Target, bacterial endonuclease IV: MLLGSHVSMSGKKMLEGSAIEAHEYGETTFMIYTGAPQNTRRKSIEDLNITKGHEVMEKYGLSNIVVHAPYIINIANTTKPETFNLGVDFLQQEIERTQAIGAKDIVLHPGAHVGAGVDAGINKIIEGLNEVLTNDNNVRIALETMAGKGTEIGSLV

Starting minibinder, 82 residues: QLSEKEQKEVEEALEKFPNKKKVVVVFEDRIIIPGKPGSEIAKKLKAALEEAKKKGKKLKKNVIVVFKVESPEELKELLKQQ

Structure prediction before any mutation:
């Protein structure tokens, strides 16, 4: 069993700072956003300071990083194909960052059906997951469902 | 972000673990995050996902559902299943 929390991933230290923060809390794992949770702007993989982050993790016995996708992703949207396609494209890139970081899991709020109905939204989520995943994928998508607001699967951001 | 009540419930459940501010629990193939278990919509998503996994190797291999707990008792029960 590994215990952790959300820690910061920012500044020049990026993953190194995340691992230091988790260690300061006495944790054995940690969860991060790879950038700001409210947008899709991300540093290149070489700027994530992965080598230094892994050195801190090895030193202090940290493992099994969990990535959380930004909450603005919406792969349940059936009415705006551009929003769906951008979500799929970003999630594929986020999976590459997750793999490069050495994380096994990415937590995703799947999005909202935006009035098209629950069943249509669910079918769209499944379509999106199939488009995002490849046969060579070593990262798991961990779906985090929200407590409902009636017909919504998640919230629009 | 969790409500103050949800944060307190998680903190009380994990009192054996001194650093409980924004807890995530990872073991084997389970990720546990504090919060209300899913609604009827979430149950529909889980059922549709399980059906789709029968037909898709990628979905079966690479998709899981987060376990959510809202009380110390529920978390302790999950930990006992270890």
């Amino acid at each position: 069993m590994l215990l952790g929390s959300h820690v910061s991933m920012s500044g020049k230290k990026m993953l190194e700072g995340s691992a230091i923060e988790a260690h300061e809390y006495g944790e054995t794992t940690f969860m991060i956003y790879t950038g700001a949770p409210q947008n899709t702007r991300r540093k290149s993989i070489e700027d994530l300071n992965i080598t230094k982050g892994h050195e801190v993790m090895e030193k202090y016995g940290l493992s099994n990083i969990v990535v959380h996708a930004p909450y603005i992703i919406n792969i349940a949207n059936t009415t705006k194909p551009e929003t769906f396609n951008l979500g799929v494209d970003f999630l594929q890139q986020e999976i590459e960052r997750t793999q490069a970081i050495g994380a096994k899991d990415i937590v995703l709020h799947p999005g909202a059906h935006v009035g098209a109905g629950v069943d249509a939204g669910i079918n769209k989520i499944i379509e999106g997951l199939n488009e995002v995943l490849t046969n060579d994928n070593n990262v798991r998508i961990a779906l985090e469902t929200m407590a409902g607001k009636g017909t919504e699967i998640g919230s629009l951001v | 972000q969790l409500s103050e009540k949800e944060q307190k419930e998680v903190e009380e459940a994990l009192e054996k673990f001194p650093n409980k501010k924004k807890v995530v629990v990872v073991f084997e193939d389970r990720i546990i995050i504090p919060g209300k278990p899913g609604s009827e919509i979430a149950k529909k998503l889980k059922a549709a996902l399980e059906e789709a996994k029968k037909k898709g190797k990628k979905l079966k291999k690479n998709v899981i559902v987060v376990f959510k707990v809202e009380s110390p008792e529920e978390l302790k029960e999950l930990l006992k299943q270890q």

The site spanned two groups of target strands, around Leu2 to His6 and Arg140 to Leu143, and a largely hydrophobic helical face running from Val118 to Asn130. The binder paired its backbone with those strands and laid a helix against that face. All structures and binding outcomes here came from a prediction model, and none was measured. Each round made replacements in the working design, the best binder so far.

## Round 1

Given asparagine 19 to glutamine, isoleucine 31 to leucine and isoleucine 33 to glycine, the model expected greatly diminished binding. It found no reliable pose. The binder's Ile31 and Ile33 had rested on target Asp105 and Val107, while Asn19 had no lasting contact. Glycine removes a side chain and favors strands poorly, so it may have loosened this part of the binder.

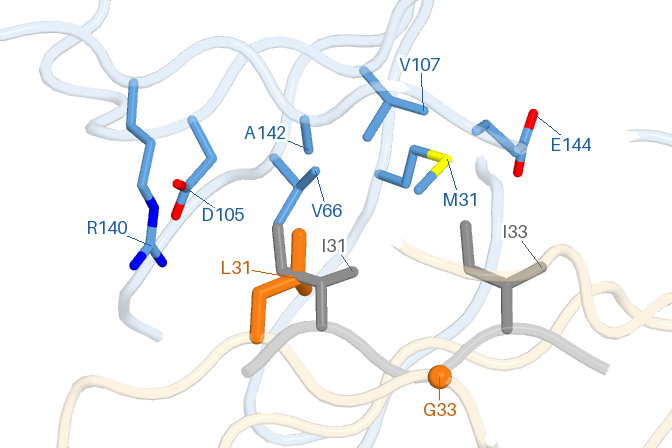
Isoleucine 31 to leucine and isoleucine 33 to glycine near target Asp105 and Val107, with old side chains gray, new ones orange and target residues blue. Throughout, dashed lines are the polar contacts of just the one model drawn; some don't hold up in repeat predictions, and the text doesn't count them.

## Round 2

Introducing glutamate 28 to aspartate and isoleucine 31 to glutamate severely impaired predicted binding. The complex could not be placed with confidence. Binder Glu28 had only grazed target Arg140. At position 31, lost packing and an acid beside target Asp105 were plausible costs.

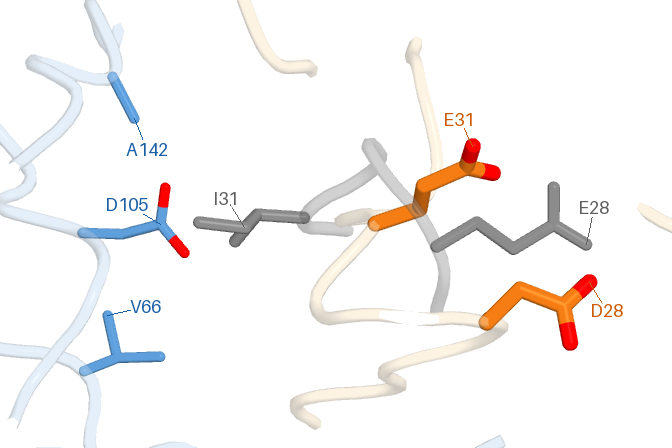
Isoleucine 31 to glutamate and glutamate 28 to aspartate, overlaid on the earlier pose, with target Val66, Asp105 and Ala142.

## Round 3

Relative to the working design, a variant with leucine 45 to isoleucine, valine 63 to lysine and valine 66 to leucine probably bound far worse. No dependable pose emerged. Binder Leu45 had met target Ile122 and Ile125, and binder Val66 had lain along target Ala142 to Glu144. Binder Val63 had nestled against target Leu129 and Leu143, likely poor company for a charge.

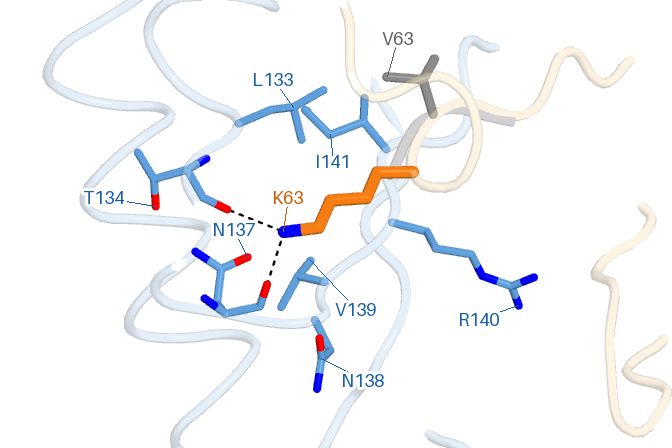
Valine 63 to lysine, with target Leu133, Val139 and Ile141.

## Round 4

The predicted effect of phenylalanine 27 to methionine, alanine 48 to phenylalanine and lysine 68 to glutamate was a large drop in binding. The pose became uncertain. Binder Phe27 had touched target Met1, and Ala48 had brushed target Ile122 and Ile126, where a ring might not fit. Binder Lys68 had formed a salt bridge with target Glu144, which glutamate would be expected to repel.

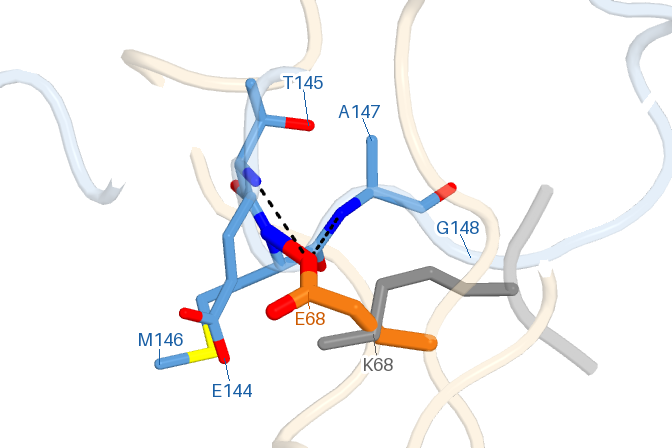
Lysine 68 to glutamate, with target Glu144 and Thr145.

## Round 5

With valine 24 to isoleucine and valine 26 to leucine, the model expected improved binding. These binder strand positions kept their backbone hydrogen bonds to target Gly4 and Leu2, respectively. Ile24 now also reached target Thr29, Phe30, Met31 and Val66, while Leu26 packed against target Leu2, Thr29 and Val66. The larger side chains seemed to fill space the valines had left empty. Both were carried forward.

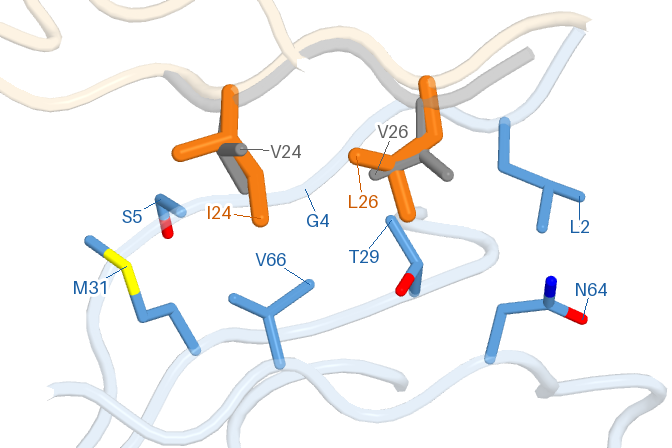
Valine 24 to isoleucine and valine 26 to leucine, with target Leu2, Gly4, Thr29, Met31 and Val66.

## Round 6

Introducing valine 23 to leucine, lysine 58 to tyrosine and valine 66 to arginine sharply impaired predicted binding. No credible pose remained. Binder Val23 had been peripheral, and Lys58 had hydrogen bonded to the backbone of target Asn130 and Leu133. Binder Val66 had sat among target Val107, Ala142, Leu143 and Glu144, possibly too tight a space for arginine.

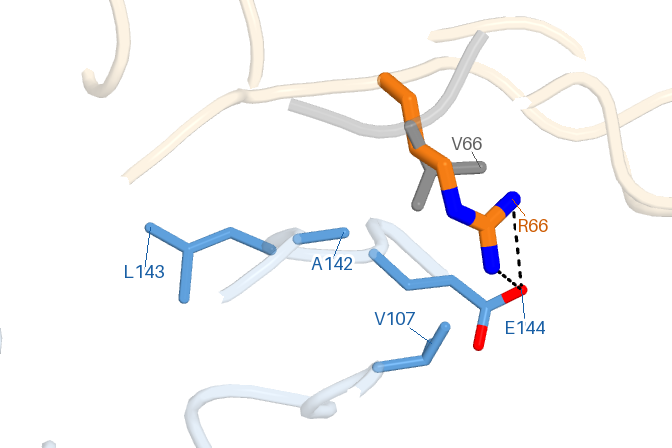
Valine 66 to arginine, with target Val107, Ala142, Leu143 and Glu144.

## Round 7

Against the working design, the combination of alanine 13 to leucine, valine 63 to leucine and lysine 68 to arginine probably bound much worse. The model could not settle on a pose. Arginine preserved the charge facing target Glu144, so suspicion fell more on added bulk at binder Ala13, against target Leu3, or Val63, against target Leu129 and Leu143.

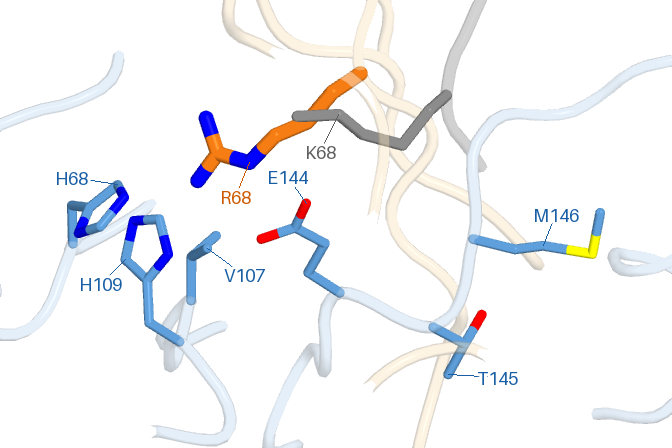
Lysine 68 to arginine, with target His68, Glu144 and Thr145.

## Round 8

Isoleucine 31 to histidine, isoleucine 41 to tryptophan and lysine 58 to arginine together greatly reduced predicted binding. Binder His31 hydrogen bonded to target Asn64 and Asp105, and Arg58 traded backbone hydrogen bonds for a salt bridge with target Asp136. However, binder Trp41 kept target Val118 but lost Ile153, the pose shifted, and binder Val66 stopped packing against target Val107 and Leu143. The new polar bonds apparently could not offset the poorer fit.

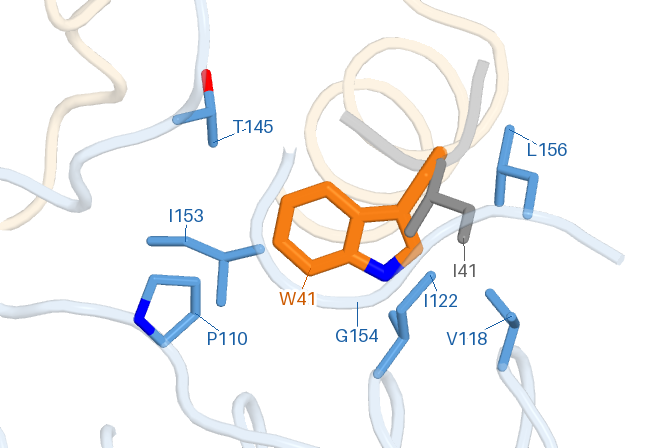
Isoleucine 41 to tryptophan, with target Val118, Ile122 and Ile153.

## Round 9

Given lysine 20 to glutamate and alanine 42 to leucine, the model expected diminished binding. The binder lost its salt bridge from Lys20 to target Glu27. Its Leu42 touched target Thr145, as alanine had, but nearby Leu45 exchanged target Ile125 for Leu143, hinting that the bulkier residue had nudged the helix.

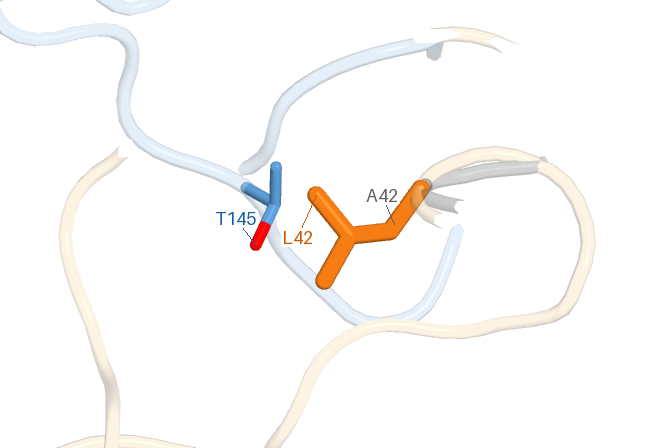
Alanine 42 to leucine, with target Thr145.

## Round 10

Introducing isoleucine 24 to leucine, isoleucine 31 to glutamate and asparagine 62 to aspartate badly impaired predicted binding. There was no trustworthy pose. The replacements reshaped the binder side chain over target Gly4 and Met31, and again put an acid near target Asp105. Binder Asn62 had also hydrogen bonded to the backbone of target Asn137 and Val139, and aspartate lacks its side-chain donor. Any of these could have mattered.

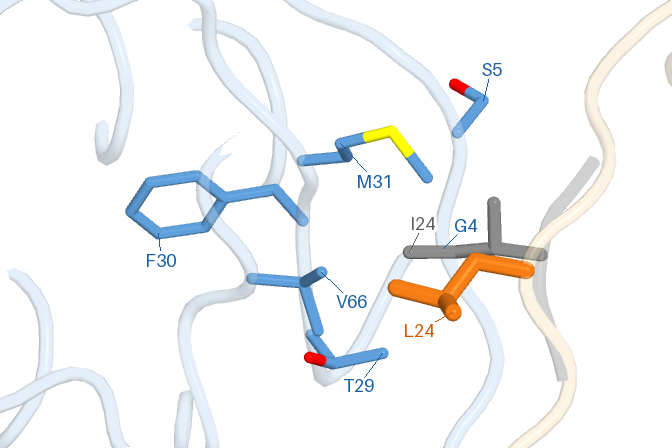
Isoleucine 24 to leucine, with target Gly4, Thr29, Met31 and Val66.

## Round 11

Relative to the working design, a variant with lysine 20 to glutamate, leucine 26 to arginine and aspartate 29 to asparagine probably bound about the same. Binder Arg26 kept the backbone pairing with target Leu2 and packed against target Thr29, Asn64 and Val66. It gained a salt bridge to target Asp105 but approached the like charge of target Arg140. Binder Asn29 retained a backbone bond to that arginine, while Glu20 again lost target Glu27. Gains and losses may have cancelled, and nothing was kept.

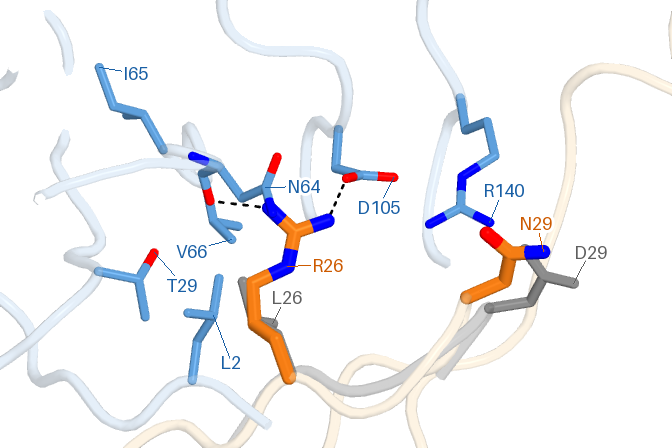
Leucine 26 to arginine and aspartate 29 to asparagine, with target Asn64, Asp105 and Arg140.

## Round 12

The computed effect of isoleucine 31 to glutamine, lysine 58 to leucine and lysine 68 to asparagine was far weaker binding. Binder Gln31 made no lasting contact, Leu58 left the loop around target Leu133 for Leu129, and Asn68 offered target Glu144 a hydrogen bond in place of a salt bridge. The binder's helix also lost target Ile125 and Ile126, suggesting a widespread loosening.

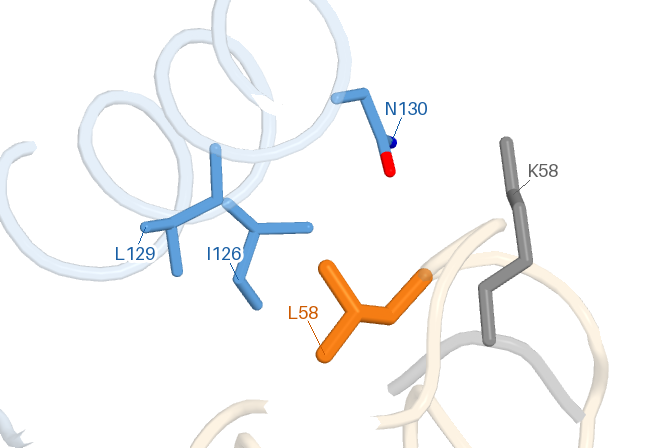
Lysine 58 to leucine, with the old binder overlaid on the new pose, beside target Ile126, Leu129 and Asn130.

## Round 13

With phenylalanine 27 to arginine, leucine 59 to arginine and isoleucine 64 to lysine, the model expected reduced binding. Binder Arg27 let go of target Met1, and Arg59 gave up target Leu129 for Leu133 and a bond to the Asn130 backbone. Binder Lys64 kept its strand pairing and formed a salt bridge with target Asp105, but sat near the positive target Arg140. Lost hydrophobic packing may have outweighed the polar gains.

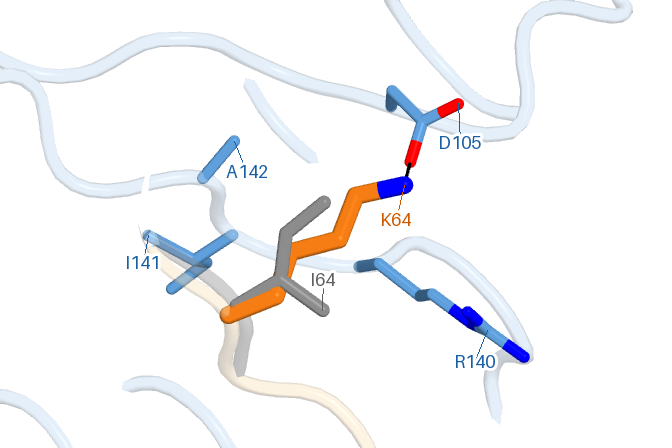
Isoleucine 64 to lysine, with target Asp105, Arg140 and Ala142.

## Round 14

Introducing alanine 48 to glutamate and leucine 59 to isoleucine impaired predicted binding. Binder Ile59 preserved the contacts with target Leu129 and Asn130, though neighboring Lys58 lost its bond to the Asn130 backbone. Binder Glu48 pressed against target Ile122, which alanine had only skimmed, and this hydrophobic surface may have suited a larger, charged residue poorly.

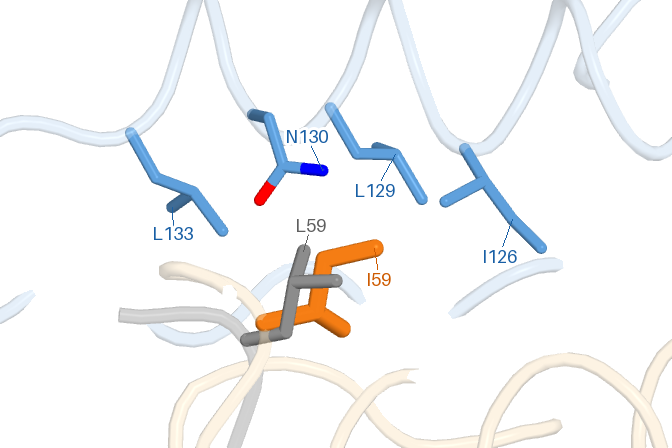
Leucine 59 to isoleucine, with target Leu129, Asn130 and Leu133.

## Round 15

Compared with the working design, a variant carrying isoleucine 41 to valine, lysine 58 to glutamine and lysine 68 to arginine probably bound about equally well. Binder Val41 still met target Val118 and Ile153, and Arg68 maintained the salt bridge to target Glu144. Binder Gln58 retained only its packing against target Leu133, suggesting that the lysine's hydrogen bonds were dispensable. The working design stayed unchanged.

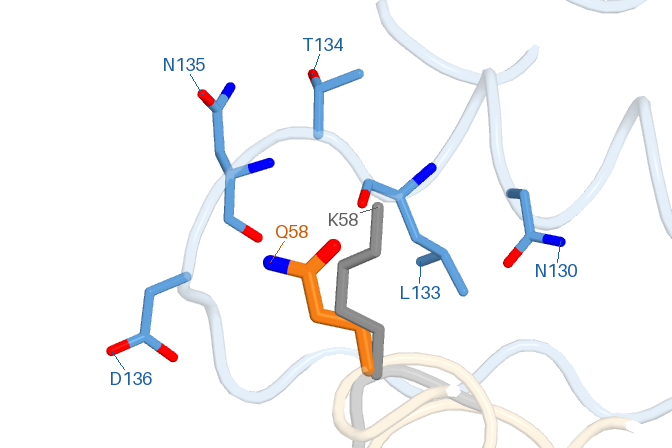
Lysine 58 to glutamine, with target Asn130, Leu133 and Thr134.

## Round 16

Phenylalanine 27 to glutamate and valine 63 to serine together caused a steep fall in predicted binding. No convincing pose was found. Both made hydrophobic binder residues polar, probably sacrificing packing against target Met1 at position 27 and against target Leu129 and Leu143 at position 63.

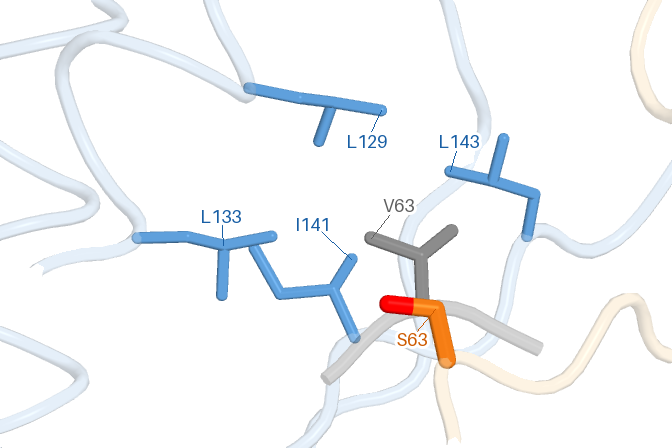
Valine 63 to serine, with target Leu129 and Leu143.

## Round 17

Given valine 10 to isoleucine, isoleucine 33 to arginine and proline 34 to phenylalanine, the model expected greatly improved binding. Binder Arg33 left target Val107 to pack against target Met31 and Glu144, forming a salt bridge with the latter. Binder Ile10 stayed on target Met1, and binder Glu6 and Lys16 gained bonds to the backbone of target Met1 and Tyr25, respectively. Phe34, like the proline, had no stable target contact, but may have steadied the binder's strand. The salt bridge was an appealing explanation, though it was never tested alone. All three replacements were carried forward.

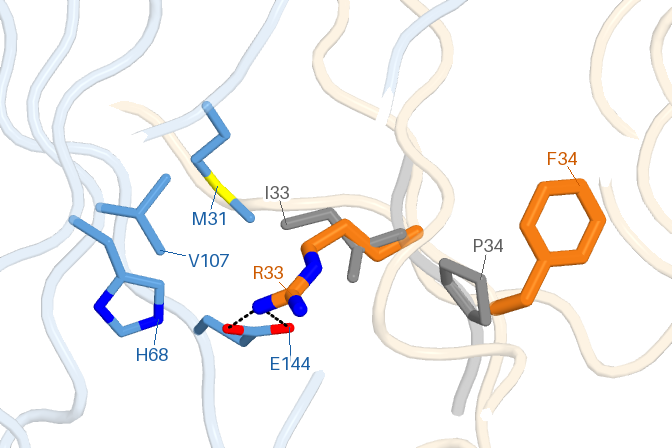
Isoleucine 33 to arginine and proline 34 to phenylalanine, with target Met31, Val107 and Glu144.

## Round 18

Introducing lysine 46 to isoleucine and valine 63 to tryptophan impaired predicted binding. Binder position 46 had no lasting target contact either way. Binder Trp63 rested on target Leu133 instead of Leu129 and Leu143, and binder Lys58 lost its hold on Leu133. The ring was probably too large for the valine's niche.

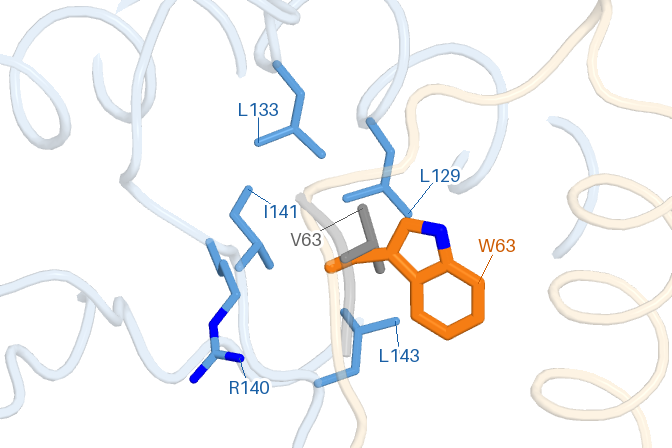
Valine 63 to tryptophan, with target Leu129, Leu133 and Leu143.

## The resulting design

The best design came from round 17: QLSEKEQKEIEEALEKFPNKKKVIVLFEDRIIRFGKPGSEIAKKLKAALEEAKKKGKKLKKNVIVVFKVESPEELKELLKQQ

It carried Ile24 and Leu26 from round 5, together with Ile10, Arg33 and Phe34. It had a confidently modelled interface and was predicted to bind far better than the start.

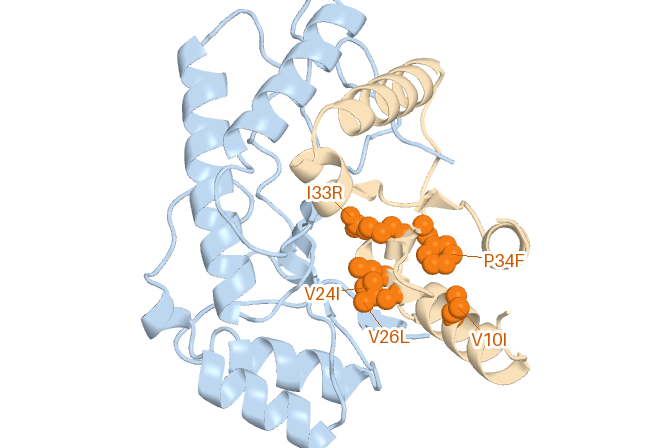
The final complex, with the target pale blue, the binder pale orange and side chains that differ from the start as orange spheres.

## What this target wants

The predictions favored backbone pairing at both target strand edges: binder positions 22, 24 and 26 along target His6, Gly4 and Leu2, and binder positions 62, 64 and 66 along target Ile141 and Leu143. Isoleucine at 24 and leucine at 26 together filled the surface around target Met31 and Val66 better than valines, although arginine at 26 appeared tolerable.

Elsewhere they favored closely fitting hydrophobic binder residues: isoleucine or valine at 41, leucine at 45 and 59 against the target's helical face, and phenylalanine at 27 against target Met1. Near target Glu144 they favored positive charge, with arginine at binder position 33 and lysine or arginine at 68.

They argued against acids facing target Asp105 or Glu144, and against extra bulk at binder positions 41, 42 and 48. Every variant that replaced the binder's Phe27, Ile31, Val63 or Val66 was predicted to bind worse. Because replacements always came in groups, these preferences remain inferences, but new polar bonds seemed most useful when the surrounding hydrophobic fit survived.